# Designing a minibinder against a tail assembly chaperone

The target was a tail assembly chaperone: MALLGRDQILGASDFETRDVECPEWGGTVRVRPLTAVQRSLIESTMLEANQTKRFDKVGKVAIQCVAWCVVDEQGERVFTEADVKALGEKSSAPILRLRDAIFELSGMSKGAVEEEVEDFTETPTGSSSSV

The binder began as this sequence: QDLLGEFRRIARRLFREFLEDADDADSDDFLEKLRNAFERFIKENGASAEEKKELSSLYSRLNILFLWYFFFNFEFKKDEEKQ

This is the structural model for those sequences.
């Protein structure tokens, strides 16, 4: 495999999409992953909420993911920032289902995180070493 | 000296203690305790600049891992309360 240059990296289509069934709304919704900037914004929001004990912003993360990442058949965003309030009035189940799909596409699997934490809390490996 | 291994054991102990106190346990308290333990560990062990860099990298990876862990679990609990 060759090393990629500037033009190859910036010009490459790098978004995988997924169709998520939303029977509550009578159809299927297509999502794409978060951009690097968007992921960084979410991590900043979660860190701030944890440090200040203000968790109202954390509840909006799922809504913001949907507003950023729901796309049409052409891969164009369906929603804008103006839709965030209206999306916040929707049933939570499909919103959270969409968030989970977006996180999975973005490499942030709930299952993988929980597995790593479980592995971290176990110490059976290295019974004869301090790794 | 295995400073990485020592800090890893401190972090593991803190997280196990958090799990044992589940009713009153608070993800915010755990992350704060982890930060305080890291800062104390760096100060008390006289780590070299290179050792501090390695320990900071380990702390950052653990902090991010637990931040995501608590986000998935804390966010889920918040949404359950909204019904």
């Amino acid at each position: 495999m060759a090393l990629l240059g500037r033009d190859q990296i910036l010009g490459a289509s790098d978004f995988e999409t997924r169709d998520v069934e939303c029977p509550e709304w009578g159809g299927t919704v297509r999502v794409r992953p978060l951009t690097a900037v968007q992921r960084s914004l979410i991590e900043s929001t979660m860190l701030e909420a944890n440090q200040t004990k203000r968790f109202d912003k954390v509840g909006k993360v799922a809504i913001q993911c949907v507003a950023w990442c729901v796309v049409d058949e052409q891969g164009e965003r369906v929603f804008t920032e103006a839709d965030v309030k209206a999306l916040g009035e929707k049933s939570s189940a499909p919103i959270l289902r969409l968030r989970d799909a977006i996180f999975e596409l973005s490499g942030m699997s709930k299952g993988a995180v929980e597995e790593e934490v479980e592995d971290f809390t176990e110490t059976p490996t290295g019974s004869s070493s301090s790794v | 000296q295995d400073l990485l291994g020592e800090f890893r054991r401190i972090a593991r102990r803190l997280f196990r203690e958090f799990l044992e106190d589940a009713d009153d346990a608070d993800s915010d308290d755990f992350l704060e305790k982890l930060r305080n333990a890291f800062e104390r560990f760096i100060k008390e062990n006289g780590a070299s600049a290179e050792e501090k860099k390695e320990l900071s990298s380990l702390y950052s990876r653990l902090n991010i891992l637990f931040l995501w862990y608590f986000f998935f679990n804390f966010e889920f609990k918040k949404d359950e309360e909204k019904q």

All structures and changes in binding described here were predicted by computation, and none was confirmed by measurement.

Step 1. With N73T and F76V, the binder ranked about the same, so the starting sequence remained the working design. Binder Asn73 had only grazed target Glu114, Phe76 had no lasting partner, and neither new side chain found one.

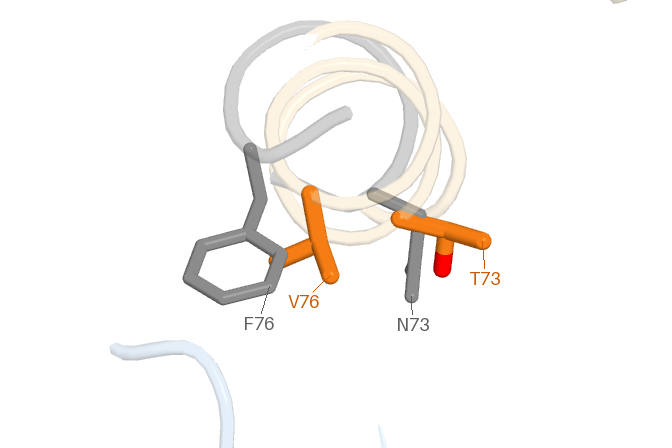
N73T and F76V, with the old binder laid onto the new pose: old side chains are gray, new ones orange and target residues blue, though none is near enough to appear here. Only one of the repeated predictions is pictured each time, with dashes for its possible hydrogen bonds; the text follows the consensus of the predictions, so the two can differ.

Step 2. R12K, L67M and K78D raised the predicted affinity, and all three were kept. Binder Met67 held on to target Met46 and Leu47 and also reached Glu43, perhaps because methionine is longer and more flexible than leucine. Binder Lys12 stayed against target Phe120 but lacked arginine's hydrogen bond to that backbone, while binder Asp78 just brushed target Phe55. No single replacement could be credited.

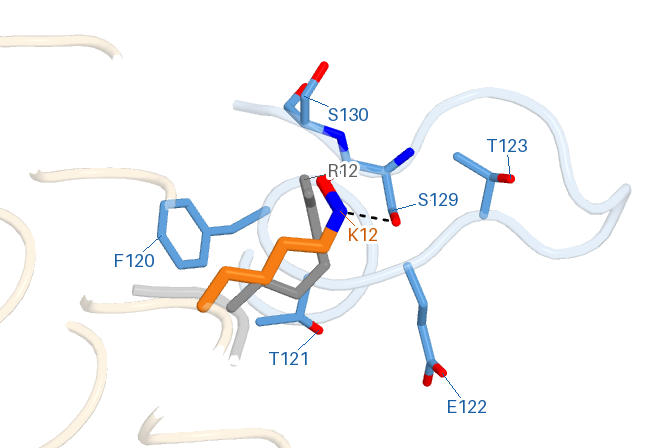
R12K beside target Phe120 and Thr121.

Step 3. F72M and F76H ranked lower and were dropped. Binder Phe72 had lain across target Met108, Ser109, Lys110 and Val113, whereas methionine met Phe103 and Lys110. In the working design, binder Phe76 had come to touch target Asn50, Phe55 and Val58, and histidine lost that patch. Either change could have been responsible.

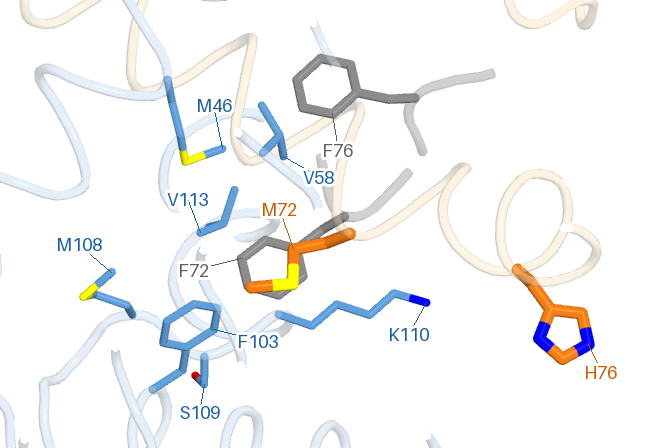
F72M and F76H, with target Val58, Phe103, Met108 and Lys110.

Step 4. L65F with F71D was predicted to bind far worse and was rejected. Binder Leu65 had rested on target Glu116 and Val117, and binder Phe71 on target Met46, Arg99 and Phe103. The new complex could not be modelled reliably, so its contacts were unknown. Putting a charged aspartate into a largely oily site was one plausible cause.

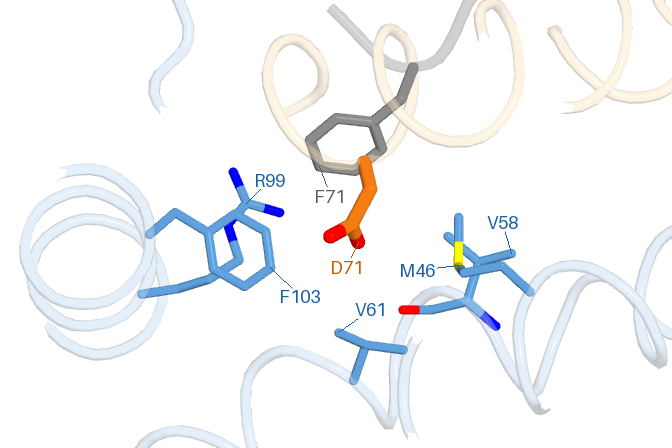
F71D, with target Met46, Arg99 and Phe103.

Step 5. N63Q and D79S left the predicted affinity essentially unchanged and were not retained. Binder Gln63 leaned on target Leu47, which asparagine had scarcely reached, while binder Ser79, in a loop, lost a faint touch on target Val58.

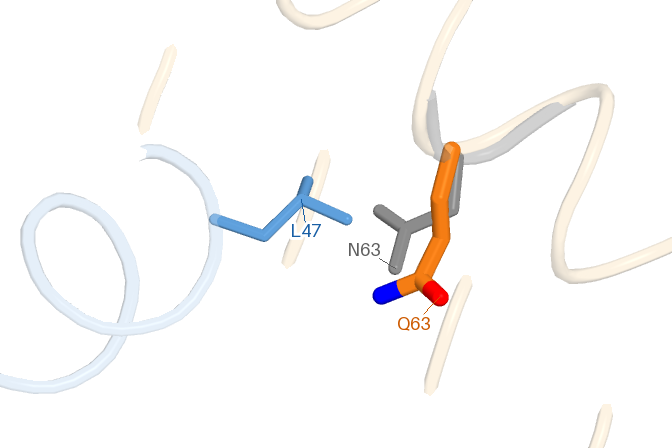
N63Q beside target Leu47.

Step 6. S60D and N63V ranked higher and entered the working design. On the binder's third helix, Val63 sat against target Leu47 and Asn50, and binder Asp60 also met that leucine, which serine had not. The pose shifted, and binder Arg16 and Arg35 gained hydrogen bonds to the target backbone at Thr121 and Asn50, respectively. Better cover for the hydrophobic leucine may have helped, as may the new seating.

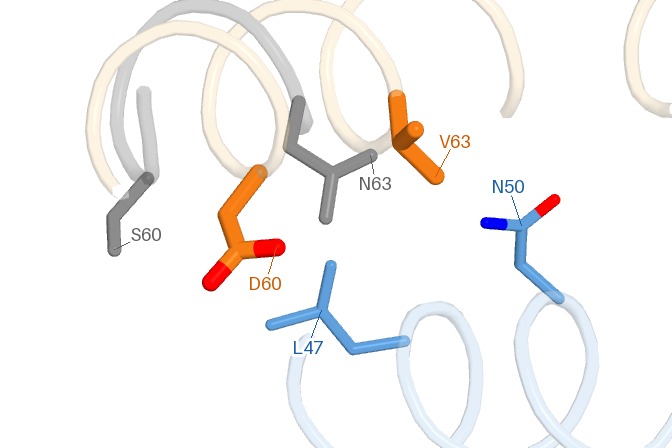
S60D and N63V, with target Leu47 and Asn50.

Step 7. After I64Q and Y69W, predicted affinity was much lower, and both were discarded. Binder Ile64 had pressed against target Glu43 and Leu47, but the polar glutamine held neither. Binder Trp69 kept target Val117 and traded Glu114 for Val113. Binder Asp60 and Val63 also let go of target Leu47, suggesting that uncovering this patch was costly.

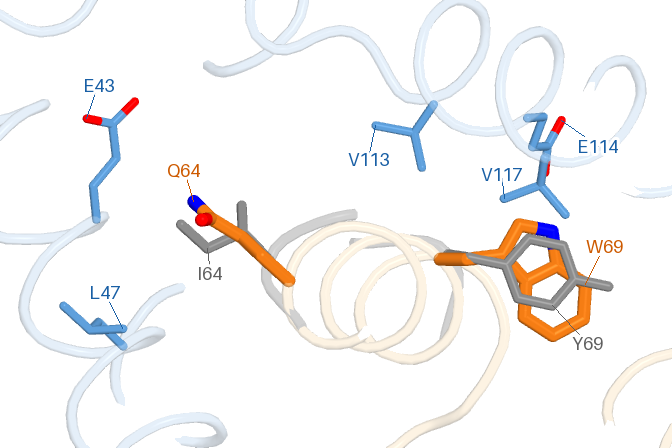
I64Q and Y69W, with target Glu43, Leu47, Glu114 and Val117.

Step 8. M67V, Y69F and Q83A ranked far lower and were set aside. Binder Met67 had by now spanned target Met46, Phe55 and Val58, and the shorter valine reached only Met46. Binder Trp68 also lost its hydrogen bond to target Glu43. Since binder Phe69 kept tyrosine's partners and the chain's end had none, the contacts pointed toward position 67, without isolating it.

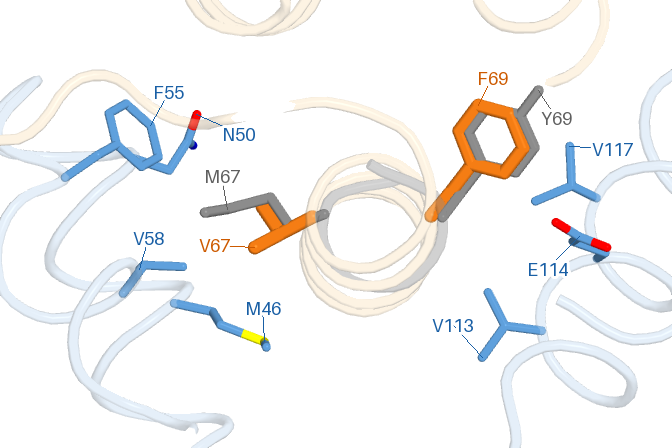
M67V and Y69F, with target Met46, Phe55, Val58 and Val117.

Step 9. The design carrying I64V, Y69E and E75Y was predicted to bind much worse and was dropped. Binder Val64 preserved isoleucine's contacts. However, binder Tyr69 had covered target Glu114 and Val117, and glutamate hardly reached that helix, whose acidic residues might have repelled it. Replacing binder Glu75 also removed a salt bridge to target Arg99.

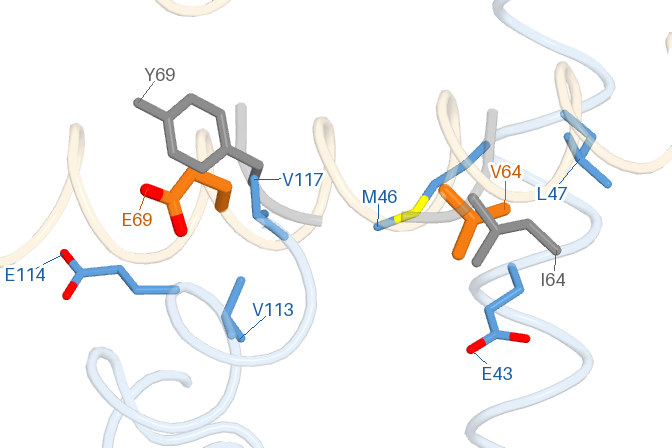
I64V and Y69E, with target Glu43, Leu47, Glu114 and Val117.

Step 10. D2Q, R35K and V63L sharply lowered the predicted affinity, so the working design stood. Binder Arg35 had hydrogen-bonded to target Asn50, whereas lysine found no stable partner. Binder Leu63 kept target Leu47 but lost Asn50, and binder Tyr59 lost its hydrogen bond there too. With binder position 2 away from the interface, loosening around that asparagine seemed the likeliest explanation.

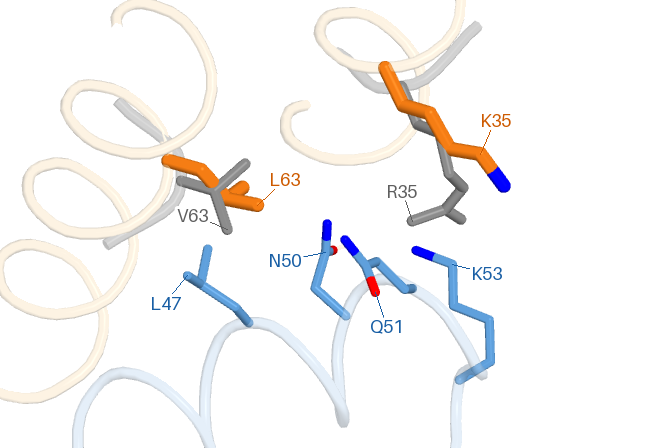
R35K and V63L, with target Leu47, Asn50 and Lys53.

Step 11. L65E and F72L ranked lower and were not kept. Binder Glu65 gave up leucine's contact with target Val117 and put a negative charge beside target Glu116, probably an unfavorable pairing. The pose moved, and binder Leu72 retained only target Met108 from phenylalanine's broad footprint.

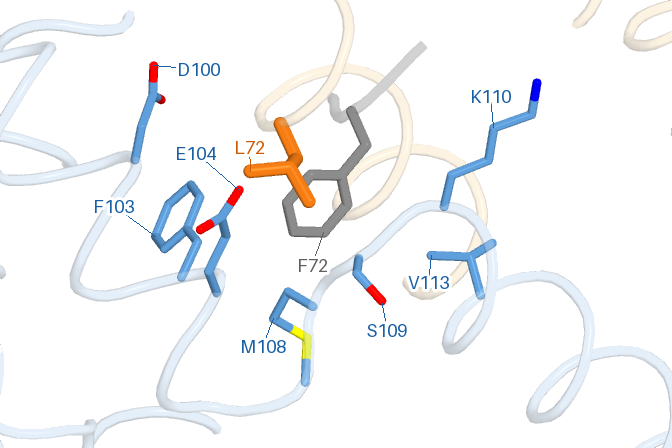
F72L, with target Phe103, Met108, Lys110 and Val113.

Step 12. K12R with R16T was predicted to bind about equally well, leaving the working design as it was. Binder Arg12 made hydrogen bonds to the target backbone at Phe120 and Thr123, while binder Thr16 lost the one to target Thr121. The gain and loss may have cancelled.

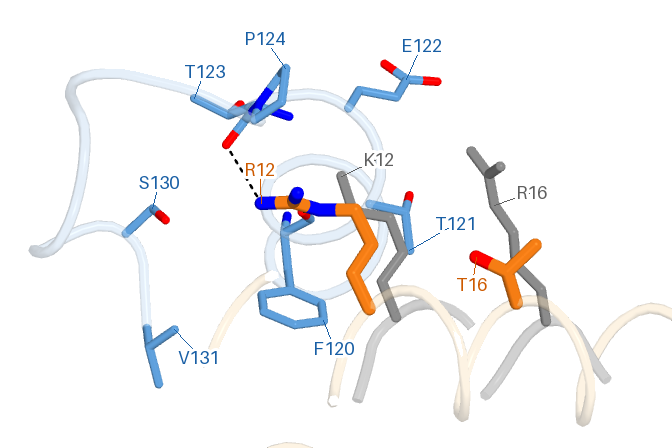
K12R and R16T, with target Phe120, Thr121 and Thr123.

Step 13. L65N, W68M and F71W ranked much lower and were rejected. Binder Trp68 had nestled among target Ile42, Met46, Phe103, Met108 and Val113 while hydrogen-bonding to Glu43. Methionine kept much of that packing but lost target Ile42 and Glu43, having no ring NH to donate. Binder Asn65 lost target Val117, and binder Trp71 kept phenylalanine's neighbors, so the other two replacements looked more suspect.

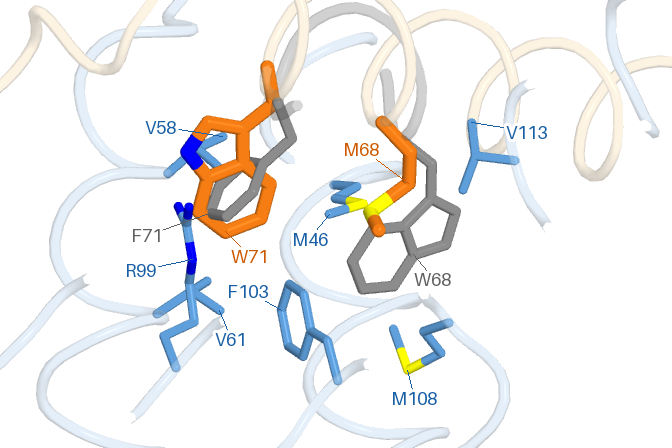
W68M and F71W, with target Met46, Val58, Phe103 and Met108.

Step 14. R35Q, L65M and F66T made little difference to predicted affinity and were not adopted. Binder Met65 preserved leucine's contacts and added target Phe120, possibly offsetting the loss of binder Phe66 from that ring. Binder Gln35 hydrogen-bonded to target Lys53 in place of Asn50, so arginine's bonds appeared replaceable, which cast more suspicion on V63L in step 10.

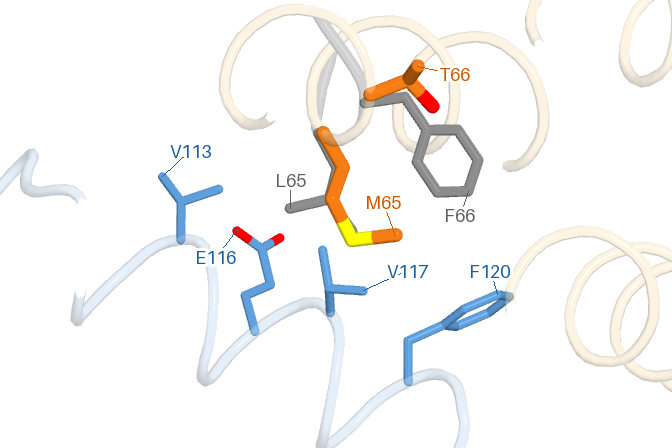
L65M and F66T, with target Glu116, Val117 and Phe120.

Step 15. With K12E and M67E, the binder was predicted to bind far worse, and neither was carried forward. Binder Glu12 still touched target Phe120 and Thr121. Binder Glu67 kept target Met46 but lost Phe55 and Val58, as valine had. A charge probably suited this hydrophobic patch poorly, though the charge reversal at binder position 12 could also have mattered.

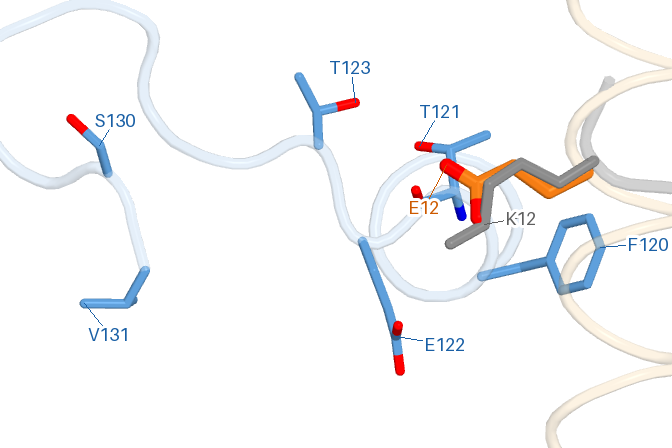
K12E beside target Phe120 and Thr121.

Step 16. M67I, E75G and F76V ranked far lower and were discarded. Binder Ile67, although hydrophobic, also reached only target Met46, suggesting that length and shape mattered here. Binder Gly75 lost the salt bridge to target Arg99 and may have weakened its own helix. Binder position 76 had no lasting contact before or after.

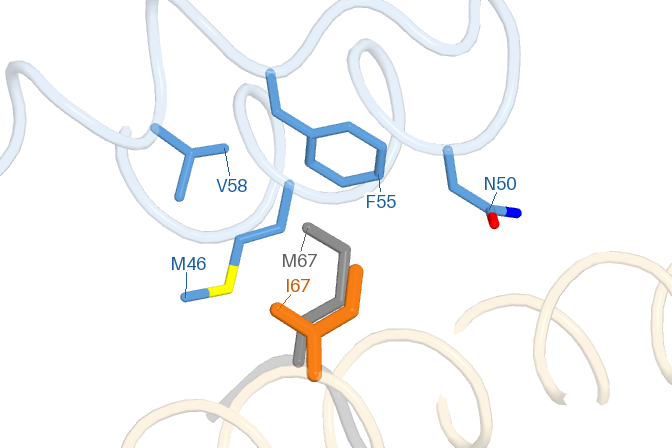
M67I, with target Met46, Phe55 and Val58.

Step 17. D2S and F72L ranked about level with the working design, which stayed in place. Binder Ser2 remained off the interface, and binder Leu72 kept target Phe103, Lys110 and Val113 while losing Met108 and Ser109. An aromatic ring thus seemed dispensable here, making L65E the likelier cause of the drop in step 11.

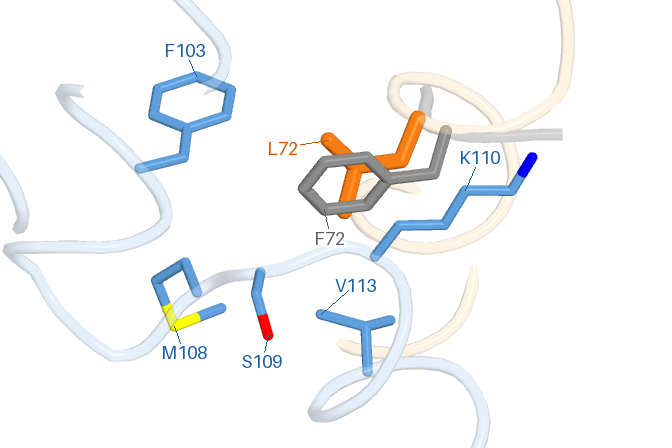
F72L among target Phe103, Met108, Ser109, Lys110 and Val113.

Step 18. D28R with F72Q was predicted to bind better, and both joined the working design. Binder Gln72 exchanged some of phenylalanine's packing for hydrogen bonds to the target backbone at Met108 and Lys110, bonds that an amide can make and a phenyl ring cannot. Binder Arg28 lay against target Phe55, which aspartate had only skimmed. Either or both could have produced the gain.

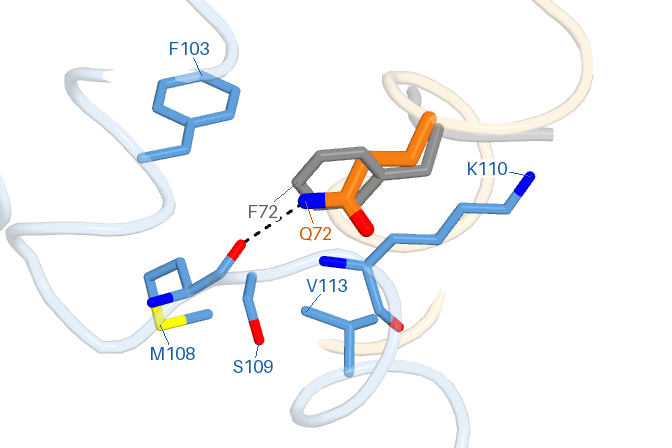
F72Q, with target Met108, Ser109, Lys110 and Val113.

Step 19. G5R, F71D and F76V gave a much lower predicted affinity and were rejected. Binder Phe71 had sat among target Met46, Val58, Val61 and Phe103. Aspartate formed a salt bridge with target Arg99, but this apparently could not repay the lost hydrophobic packing, echoing step 4. Binder Arg5 picked up target Thr125, and binder Val76 had no partner.

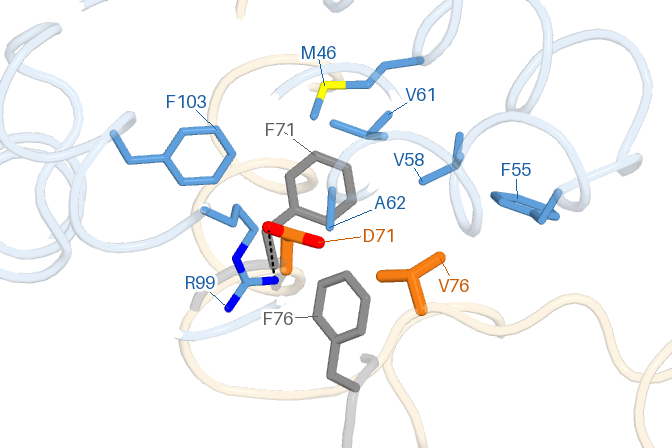
F71D and F76V, with target Met46, Val58, Val61, Arg99 and Phe103.

The best design overall came from step 18. It carried R12K, D28R, S60D, N63V, L67M, F72Q and K78D, ranked far higher than the start, and had a confidently predicted interface.

Its sequence was: QDLLGEFRRIAKRLFREFLEDADDADSRDFLEKLRNAFERFIKENGASAEEKKELSSLYDRLVILFMWYFFQNFEFKDDEEKQ

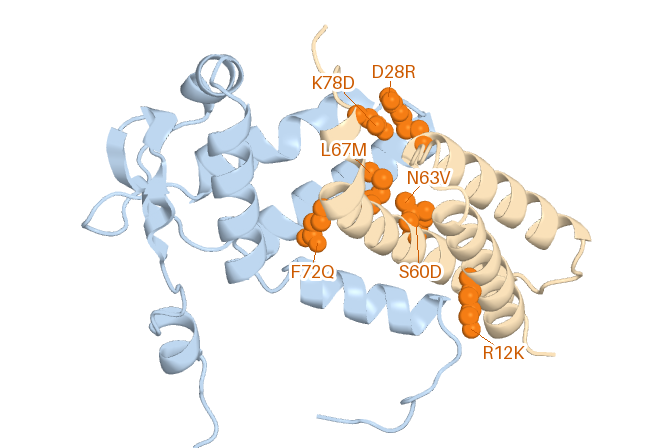
The whole final complex, with the target pale blue, the binder pale orange and side chains that differ from the start as orange spheres.

So what did this target want from a binder? The predictions favored a hydrophobic face on the binder's third helix, although replacements always came in groups, so each preference remained an inference. At the center, binder Met67 offered a long, unbranched chain to target Met46, Phe55 and Val58. Binder Trp68 combined a broad ring with a hydrogen bond to target Glu43, and binder Phe71 filled the oily site by target Val61 and Phe103. On one side, binder Val63 and Ile64 covered target Leu47 with branched hydrophobic chains. On the other, binder Tyr69 and a leucine or methionine at 65 covered target Val117.

Around that core, the predictions favored polar side chains able to reach a partner: binder Gln72 at the backbone of target Met108 and Lys110, binder Arg28 along target Phe55, and lysine or arginine at binder position 12 against target Phe120. They disfavored designs with acidic residues at binder positions 65, 67, 69 or 71, with valine or isoleucine at 67, or lacking the tryptophan at 68. Even a new salt bridge appeared to be a poor trade for hydrophobic packing in the core.